Designing an antibody against a Vibrio acetyltransferase

The surface covered by this antibody combined a helical stretch, rich in acidic and hydrophobic side chains, with neighboring strands and loops. It belonged to a GNAT family acetyltransferase from Vibrio, and the binder was an Fv made of heavy chain (HC) and light chain (LC) variable domains. All structures and outcomes here came from computation, and none was measured.

Target sequence: MTMEWLPAEDKHFARVLTRTNMTPYYDKYGIHWDDEMFDESWLHFDNFEIYNSGQRVGIVRFSHDDNAVYLRDLQIDAHHQNKGAGAATIHFAKQYCQQAAKSELRLRVFSDNPAKALYERLGFVTVGTDDSLIRMATPV

Starting antibody: VH: QVKLQQSGAEFVKAGASVKLSCKTSGYSFSNSGVHWVKQSPGQGLEWIGEIDNGEGKANYNQKFKGKATLTVDKSSSTAYMHLNSLTSEDSAVYYCTSTKNSYSSWGQGTTVTVSS VL: DIELTQSPLSLPVSLGDQASISCTSSQSLDDPNGFSFLHWYLQKPGQSPKLLIYTVSNLASGVPDRFSGSGSGTDFTLKISRVEAADLGIYFCSQLAPRTYTFGGGTKLEIK

This is the structural model for those sequences.
């Protein structure tokens, strides 16, 4: 297994994958999916494509400020889920945070998203909630 | 660090056109966008529009549709704004800015002076 | 579209005074996606706007701690605990939303 995280060039792939994976949560919580919101966020975030042994399997997207790096989006294609790509990508995110000279990595996750358990195993702790979303953070 | 360097002052006659430039560095140009902002003497800041540097797609404030045209040249990491049919009301300082990663980086501004 | 209304338009002060500047939005700026940003800028004559406060309450790098920002929903405030000469100029609030970028009308902080 050879993982690579490369600057993204395919916004359409990222939008479709994110919409596909997140629509069940958006529908459940009454949140409207908006392609234009995604496309605007693309211009504000640092966007990466995830490759496993030369195959594109997902996307990971960040922003940062003076205080922290924010993991804004982590999506793995359904056929490649539960094979370690998510955990490897969190390791990449911690390296990205160190390279940005930030000491903290933050994210938000829906309370019923199984990724919450993965984040907990990888050192994230809950630091607050906003309606259906849980804020999590880890020192890096 | 994101840096934006704008072209020099423009002195033009009413009815003419002008093309302003904004050269960026310190980030991946194709994965970001540029906003353009107008500041008239004694007035506040007005958003003109934004352009997606990767796709070349622009979105405009309705007030500036037909006045401004936004383009990019990816090979030089440069955004452009073309202003047409200039009038004295177009005399202003024009800024480019990038709002990447919860920040906003601003160019130094380009003064456009339109004479009758 | 979102409109930002600043108050006051002019704020005369003596050096050492406290100052408070208001920015009111026509719509709530609470953003569940963590994407929409309310910022404060200071613009001095002949200069581009300089970021002071990002995302409501966070000081930009190099900004002294006599500056603070607060607010939520539609009402936001910038405060200066003790005004210094370097603080004089025009203050703007701003907000980015999808397909728009909105600025307040400005507040001129000036000597009485």
């Amino acid at each position: 297994m050879t993982m690579e995280w490369l600057p993204a060039e395919d916004k359409h792939f990222a939008r479709v994958l994110t919409r596909t994976n997140m629509t069940p949560y958006y529908d459940k919580y009454g949140i409207h999916w908006d392609d234009e919101m995604f496309d605007e966020s693309w211009l504000h975030f640092d966007n990466f494509e995830i490759y496993n042994s030369g195959q594109r399997v997902g996307i990971v997207r960040f922003s940062h400020d003076d205080n922290a790096v924010y993991l804004r989006d982590l999506q793995i294609d359904a056929h490649h889920q539960n094979k370690g790509a998510g955990a490897a990508t969190i390791h990449f995110a911690k390296q990205y945070c160190q390279q940005a000279a930030k000491s903290e990595l933050r994210l938000r996750v829906f309370s019923d998203n199984p990724a919450k358990a993965l984040y907990e195993r990888l050192g994230f702790v809950t630091v607050g909630t906003d309606d259906s979303l849980i804020r999590m953070a880890t020192p890096v | 660090q994101v840096k934006l360097q704008q072209s020099g002052a423009e002195f033009v006659k009413a009815g003419a056109s002008v093309k302003l430039s904004c050269k960026t560095s310190g980030y991946s140009f194709s994965n970001s966008g540029v906003h353009w902002v107008k500041q008239s003497p004694g007035q506040g800041l007005e958003w003109i529009g934004e352009i997606d540097n990767g796709e070349g797609k622009a979105n405009y404030n309705q007030k500036f549709k037909g006045k401004a045209t936004l383009t990019v040249d990816k090979s030089s990491s440069t955004a452009y704004m073309h202003l047409n049919s200039l009038t004295s009301e177009d005399s202003a300082v024009y800024y480019c800015t990038s709002t990447k990663n919860s920040y906003s980086s601003w160019g130094q501004g380009t003064t456009v002076t339109v004479s009758s | 579209d979102i409109e930002l209304t600043q108050s006051p338009l002019s704020l005369p002060v003596s050096l050492g005074d406290q100052a408070s500047i208001s920015c009111t939005s026509s719509q709530s700026l609470d953003d569940p996606n963590g994407f929409s940003f309310l910022h404060w800028y200071l613009q001095k004559p002949g200069q581009s706007p300089k970021l002071l406060i990002y995302t409501v309450s966070n000081l930009a790098s190099g900004v002294p701690d006599r500056f603070s920002g607060s607010g939520s929903g539609t009402d936001f405030t910038l405060k200066i605990s003790r005004v210094e000469a370097a603080d004089l100029g025009i203050y703007f609030c701003s907000q980015l939303a999808p397909r728009t970028y909105t600025f307040g009308g400005g507040t001129k902080l000036e000597i009485k």

Numbering runs sequentially along each chain, and residues without an HC or LC label belong to the target. At the start, HC CDR3 gripped H44 and H64, HC CDR2 formed salt bridges with K11, and LC CDR1 and CDR3 lay against the helical stretch from E36 to H44. Each variant was built on the current lead, initially this antibody, and compared with it.

After HC S102N, in CDR3, the antibody was predicted to hold the target more loosely than the current lead did. The serine had only grazed S63 and H64. With asparagine there, the complex could not be modelled reliably, leaving the cause unclear.

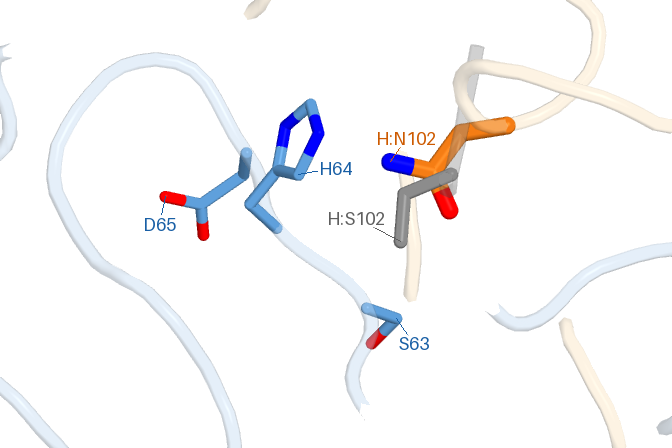
HC S102N near S63, H64 and D65, with the old side chain in gray, the new one in orange and target residues in blue. Only one of the repeated predictions is pictured each time, with dashes for its possible hydrogen bonds; the description keeps to bonds found in a majority of the models.

The variant combining HC S32L, T99V, N101S and S102N was predicted to bind better and became the current lead. In CDR1, HC L32 brushed L43 much as the serine had. In CDR3, HC V99 gave up the threonine's hydrogen bonds and packing with H44. HC S101 lost the asparagine's backbone bond to H44 but packed on S63 and bonded to the H64 backbone, while HC N102 rested against H64. The pose shifted, adding a salt bridge from HC E55 to R15. Since HC S102N had fared poorly alone, its effect apparently depended on context, and no single substitution could take the credit.

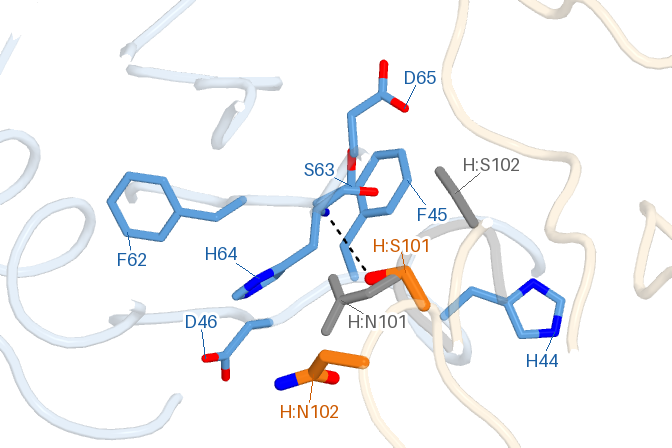
HC N101S and S102N with H44, F45, S63 and H64.

With HC E55D, K100R, S101E and N102S, predicted binding was greatly diminished, and no dependable pose emerged. HC E55 had paired with K11 and R15, HC K100 had bonded to the L43 backbone and lain against H44, and the other two had engaged H64. A shorter acid or bulkier CDR3 residues might have disturbed these contacts, but their effects could not be separated.

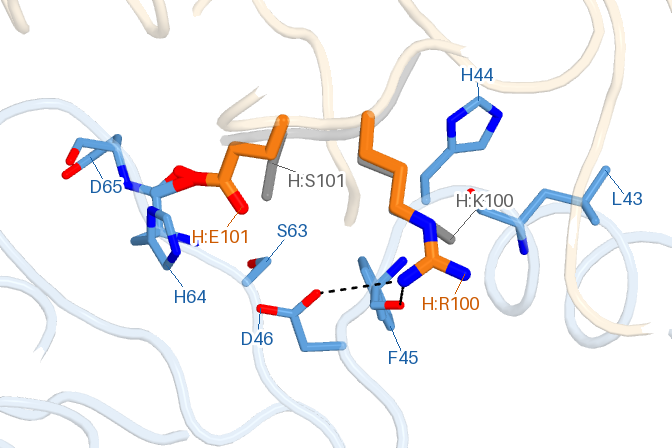
HC K100R and S101E with L43, H44, S63 and H64.

Combining HC N31S, V99L and N102Q with LC Y54R loosened the predicted hold. HC S31 lost the asparagine's hydrogen bonds to W42 and the A8 backbone. HC L99 packed on H44, and HC Q102 added a bond to D46. In the framework, LC R54 formed a salt bridge with D66 but brought positive charge near K102, which the tyrosine had only skimmed. The new contacts evidently did not offset the costs.

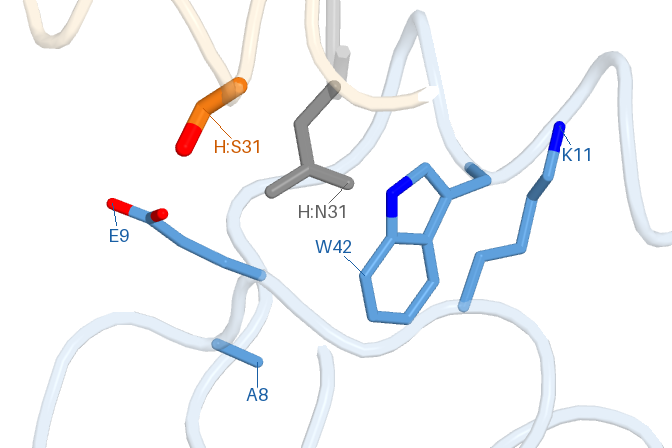
HC N31S with A8, E9, K11 and W42.

All told, the HC S101V variant was expected to bind more weakly. Valine packed against H44, F45 and S63, but the serine's hydrogen bond to the H64 backbone disappeared and the pose moved. A small polar group seemed to suit this strand better than added hydrophobic contact.

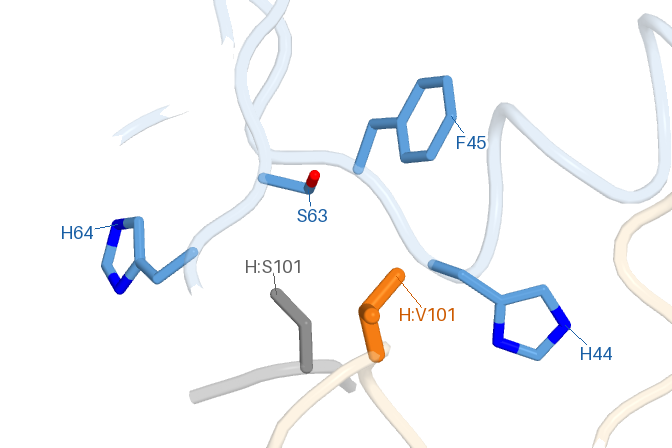
HC S101V with H44, F45, S63 and H64.

LC P32D, in CDR1, made the antibody a better predicted binder and was carried forward. The proline's backbone had bonded to R72 and R108, whereas aspartate made only glancing contact with R108 and no salt bridge. Elsewhere, LC F35 traded M37 for packing on E40 and H44, and HC H35 also met H44. Removing the rigid proline may have let the loop settle more favorably.

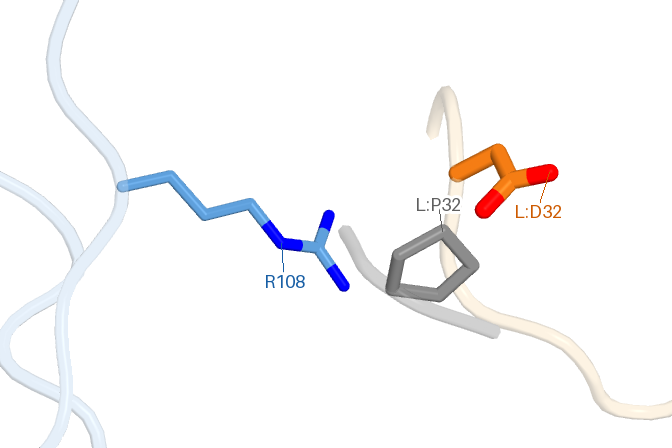
LC P32D beside R108.

After LC F37W, the modelled hold was far looser than the current lead's. This CDR1 phenylalanine had packed against H44 and F45, and the tryptophan version had no trustworthy pose. The larger ring system probably did not fit.

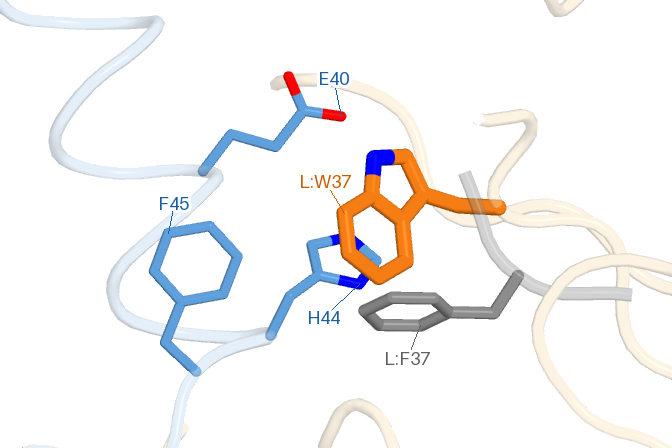
LC F37W with E40, H44 and F45.

The variant carrying HC S101P with LC Y54W, N58S and L96I was predicted to bind much worse and could not be placed with confidence. Proline removed the hydroxyl beside H64 and constrained the backbone. LC Y54 and N58 had both hydrogen bonded to K102, and LC L96 had packed on H44. Any of these changes could have contributed.

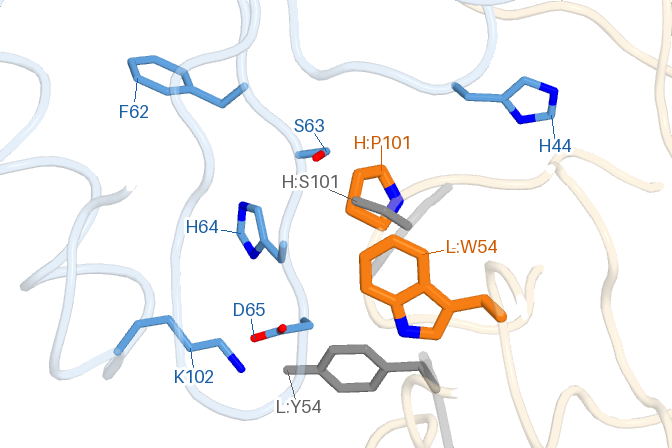
HC S101P and LC Y54W with H44, S63, H64, D65 and K102.

With HC S101R alone, computed binding fell sharply, and no reliable pose was found. Serine had sat against S63 and H64, where a long, charged side chain plausibly lacked room. That agreed with the preference for a small polar residue suggested by valine.

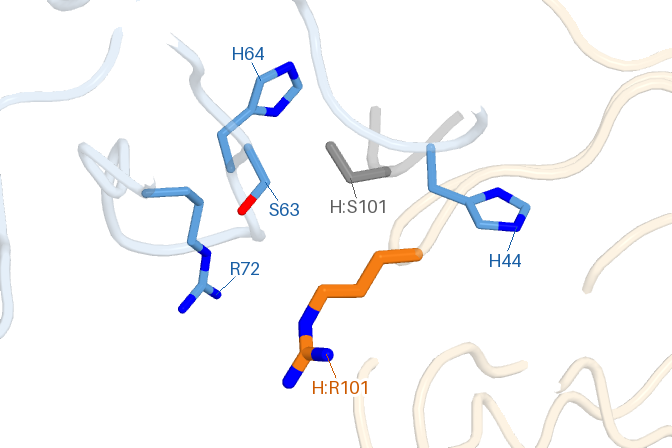
HC S101R with H44, S63, H64 and R72.

The next change paired HC Y27W and L32R with LC Y54D and R99E, and the predicted hold became far looser. The original HC residues had made little contact, but LC Y54 had bonded to K102, and LC R99 had formed a salt bridge with E36 and packed on E40. Glutamate beside those acids could have been repelled, although this combined variant had no credible pose and could not establish that.

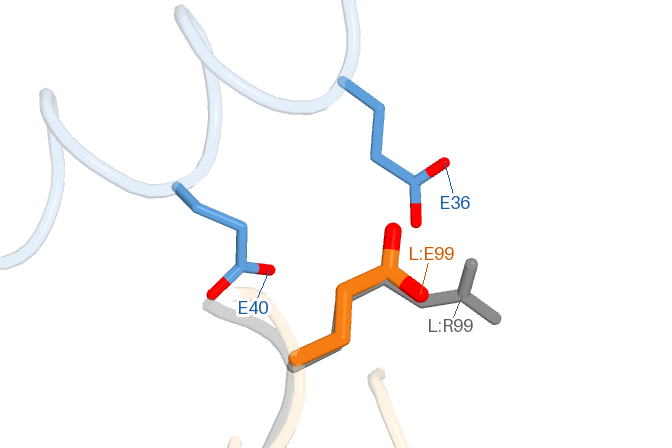
LC R99E near E36 and E40, with the variant overlaid on the earlier design's pose.

Overall, the variant with HC V99T, K100R, S101N and N102S was expected to bind more weakly. It restored the starting CDR3 except for arginine at 100. HC T99 and N101 made additional contact with H44, but HC R100 lacked the lysine's bond to the L43 backbone, and HC S102 hardly reached H64. The pose shifted, and LC F37 lost its packing on H44 and F45, which may have outweighed the gains.

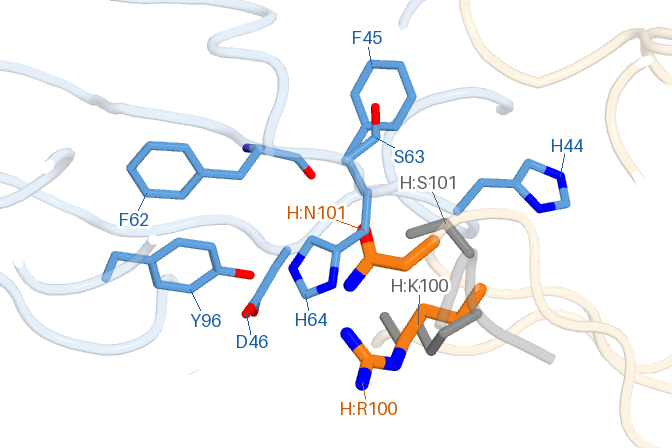
HC S101N and K100R with H44, F45, S63 and H64.

LC T55N, in CDR2, left predicted binding about the same, and the current lead stayed. Threonine had packed on D65, while asparagine only brushed H64 and D65. New hydrogen bonds from HC CDR1 to D46 and N47 may have balanced losses elsewhere, including the bond from LC N58 to K102.

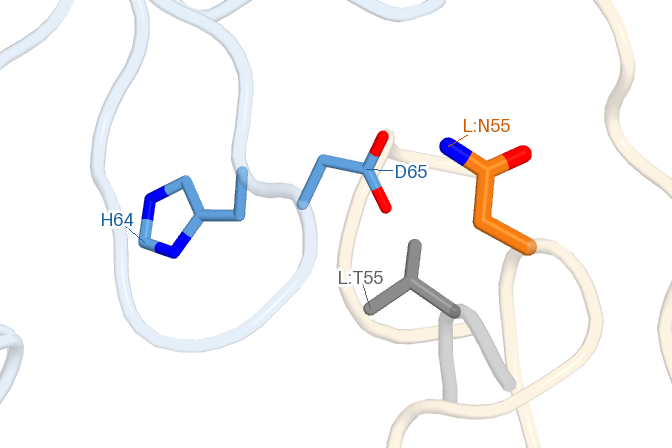
LC T55N with H64 and D65.

After LC R99F, in CDR3, the antibody was predicted to hold on far more tightly, and this variant became the current lead. Phenylalanine gave up the salt bridge with E36, but kept the packing on E36 and E40 and the backbone hydrogen bond to E40, and added packing on M37. The patch looked acidic, yet the methionine and the carbon portions of the glutamates apparently offered a good seat for an aromatic ring.

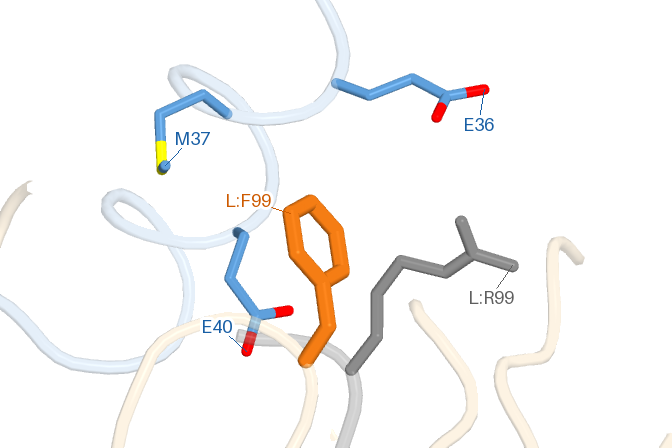
LC R99F with E36, M37 and E40.

The HC K100L variant was predicted to bind much worse and yielded no convincing pose. In the current lead, lysine packed on L43 and H44 and hydrogen bonded to the backbone of L43 and F45. Leucine's side chain cannot donate hydrogen bonds, which probably mattered here. Arginine had appeared only in poorer combinations, so positive charge alone was never shown to suffice.

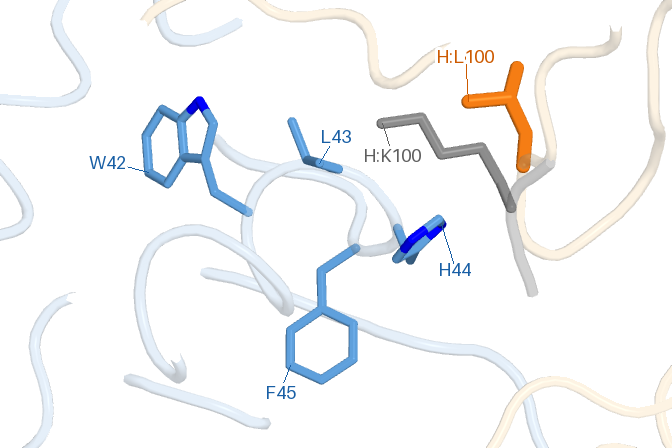
HC K100L with W42, L43, H44 and F45, overlaid on the earlier design's pose.

With LC F35N, modelled binding was severely reduced, and the pose became uncertain. The CDR1 phenylalanine had spread across E40, S41, H44 and F45. A small polar amide was unlikely to replace such a broad nonpolar face.

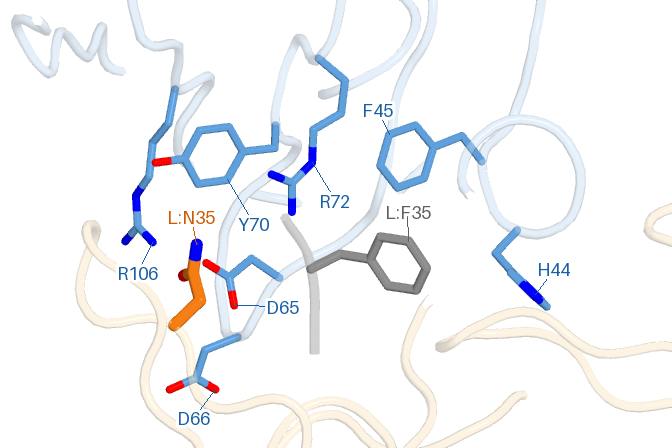
LC F35N with H44, F45, R72 and nearby target residues, overlaid on the earlier design's pose.

LC F37D loosened the predicted hold. Phenylalanine had packed on F45 and S63, whereas aspartate made no lasting contact, and HC S101 and LC F35 also lost some packing. Together with the tryptophan result, this suggested that the position needed a nonpolar side chain of about phenylalanine's size.

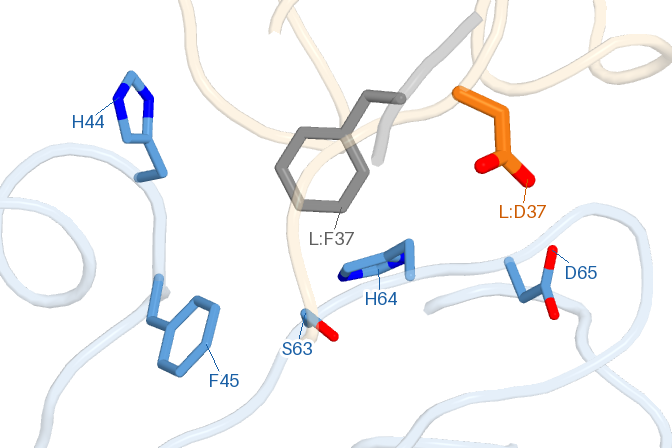
LC F37D with H44, F45, S63, H64 and D65.

The best design overall carried HC S32L, T99V, N101S and S102N with LC P32D and R99F. It had a confidently modelled interface and was predicted to bind far better than the starting antibody.

Final antibody: VH: QVKLQQSGAEFVKAGASVKLSCKTSGYSFSNLGVHWVKQSPGQGLEWIGEIDNGEGKANYNQKFKGKATLTVDKSSSTAYMHLNSLTSEDSAVYYCTSVKSNYSSWGQGTTVTVSS VL: DIELTQSPLSLPVSLGDQASISCTSSQSLDDDNGFSFLHWYLQKPGQSPKLLIYTVSNLASGVPDRFSGSGSGTDFTLKISRVEAADLGIYFCSQLAPFTYTFGGGTKLEIK

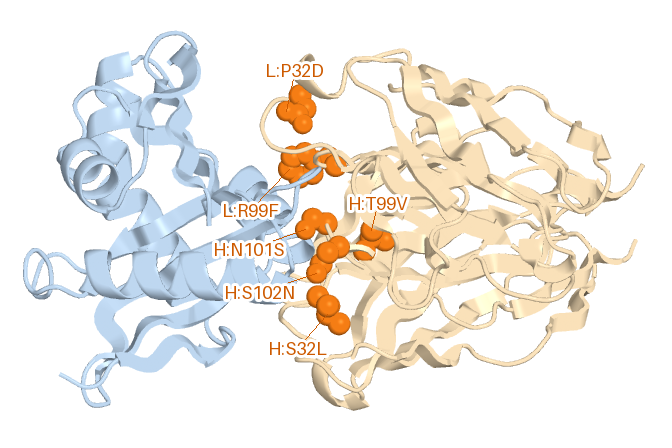
The final complex, with the target in pale blue, the antibody in pale orange and side chains that differ from the start as orange spheres.

For this target, the predictions favored phenylalanine at LC 35, 37 and 99, covering the surface from E36 and M37 through H44 and F45 to S63. They favored lysine at HC 100, reaching the backbone of L43 and F45, and a small polar serine at HC 101 against S63 and H64. Around that core, the best model kept HC D52 and E55 facing the basic K11 and R15 patch, HC N31 bonded to W42, and LC Y54 and N58 bonded to K102, though none was tested alone. Aspartate was preferred to proline at LC 32, perhaps for loop shape. The predictions argued against polar replacements at LC 35 or 37, tryptophan at LC 37, leucine at HC 100, and valine or arginine at HC 101. Even beside the acidic helix, they favored aromatic packing at LC 99 over a salt bridge.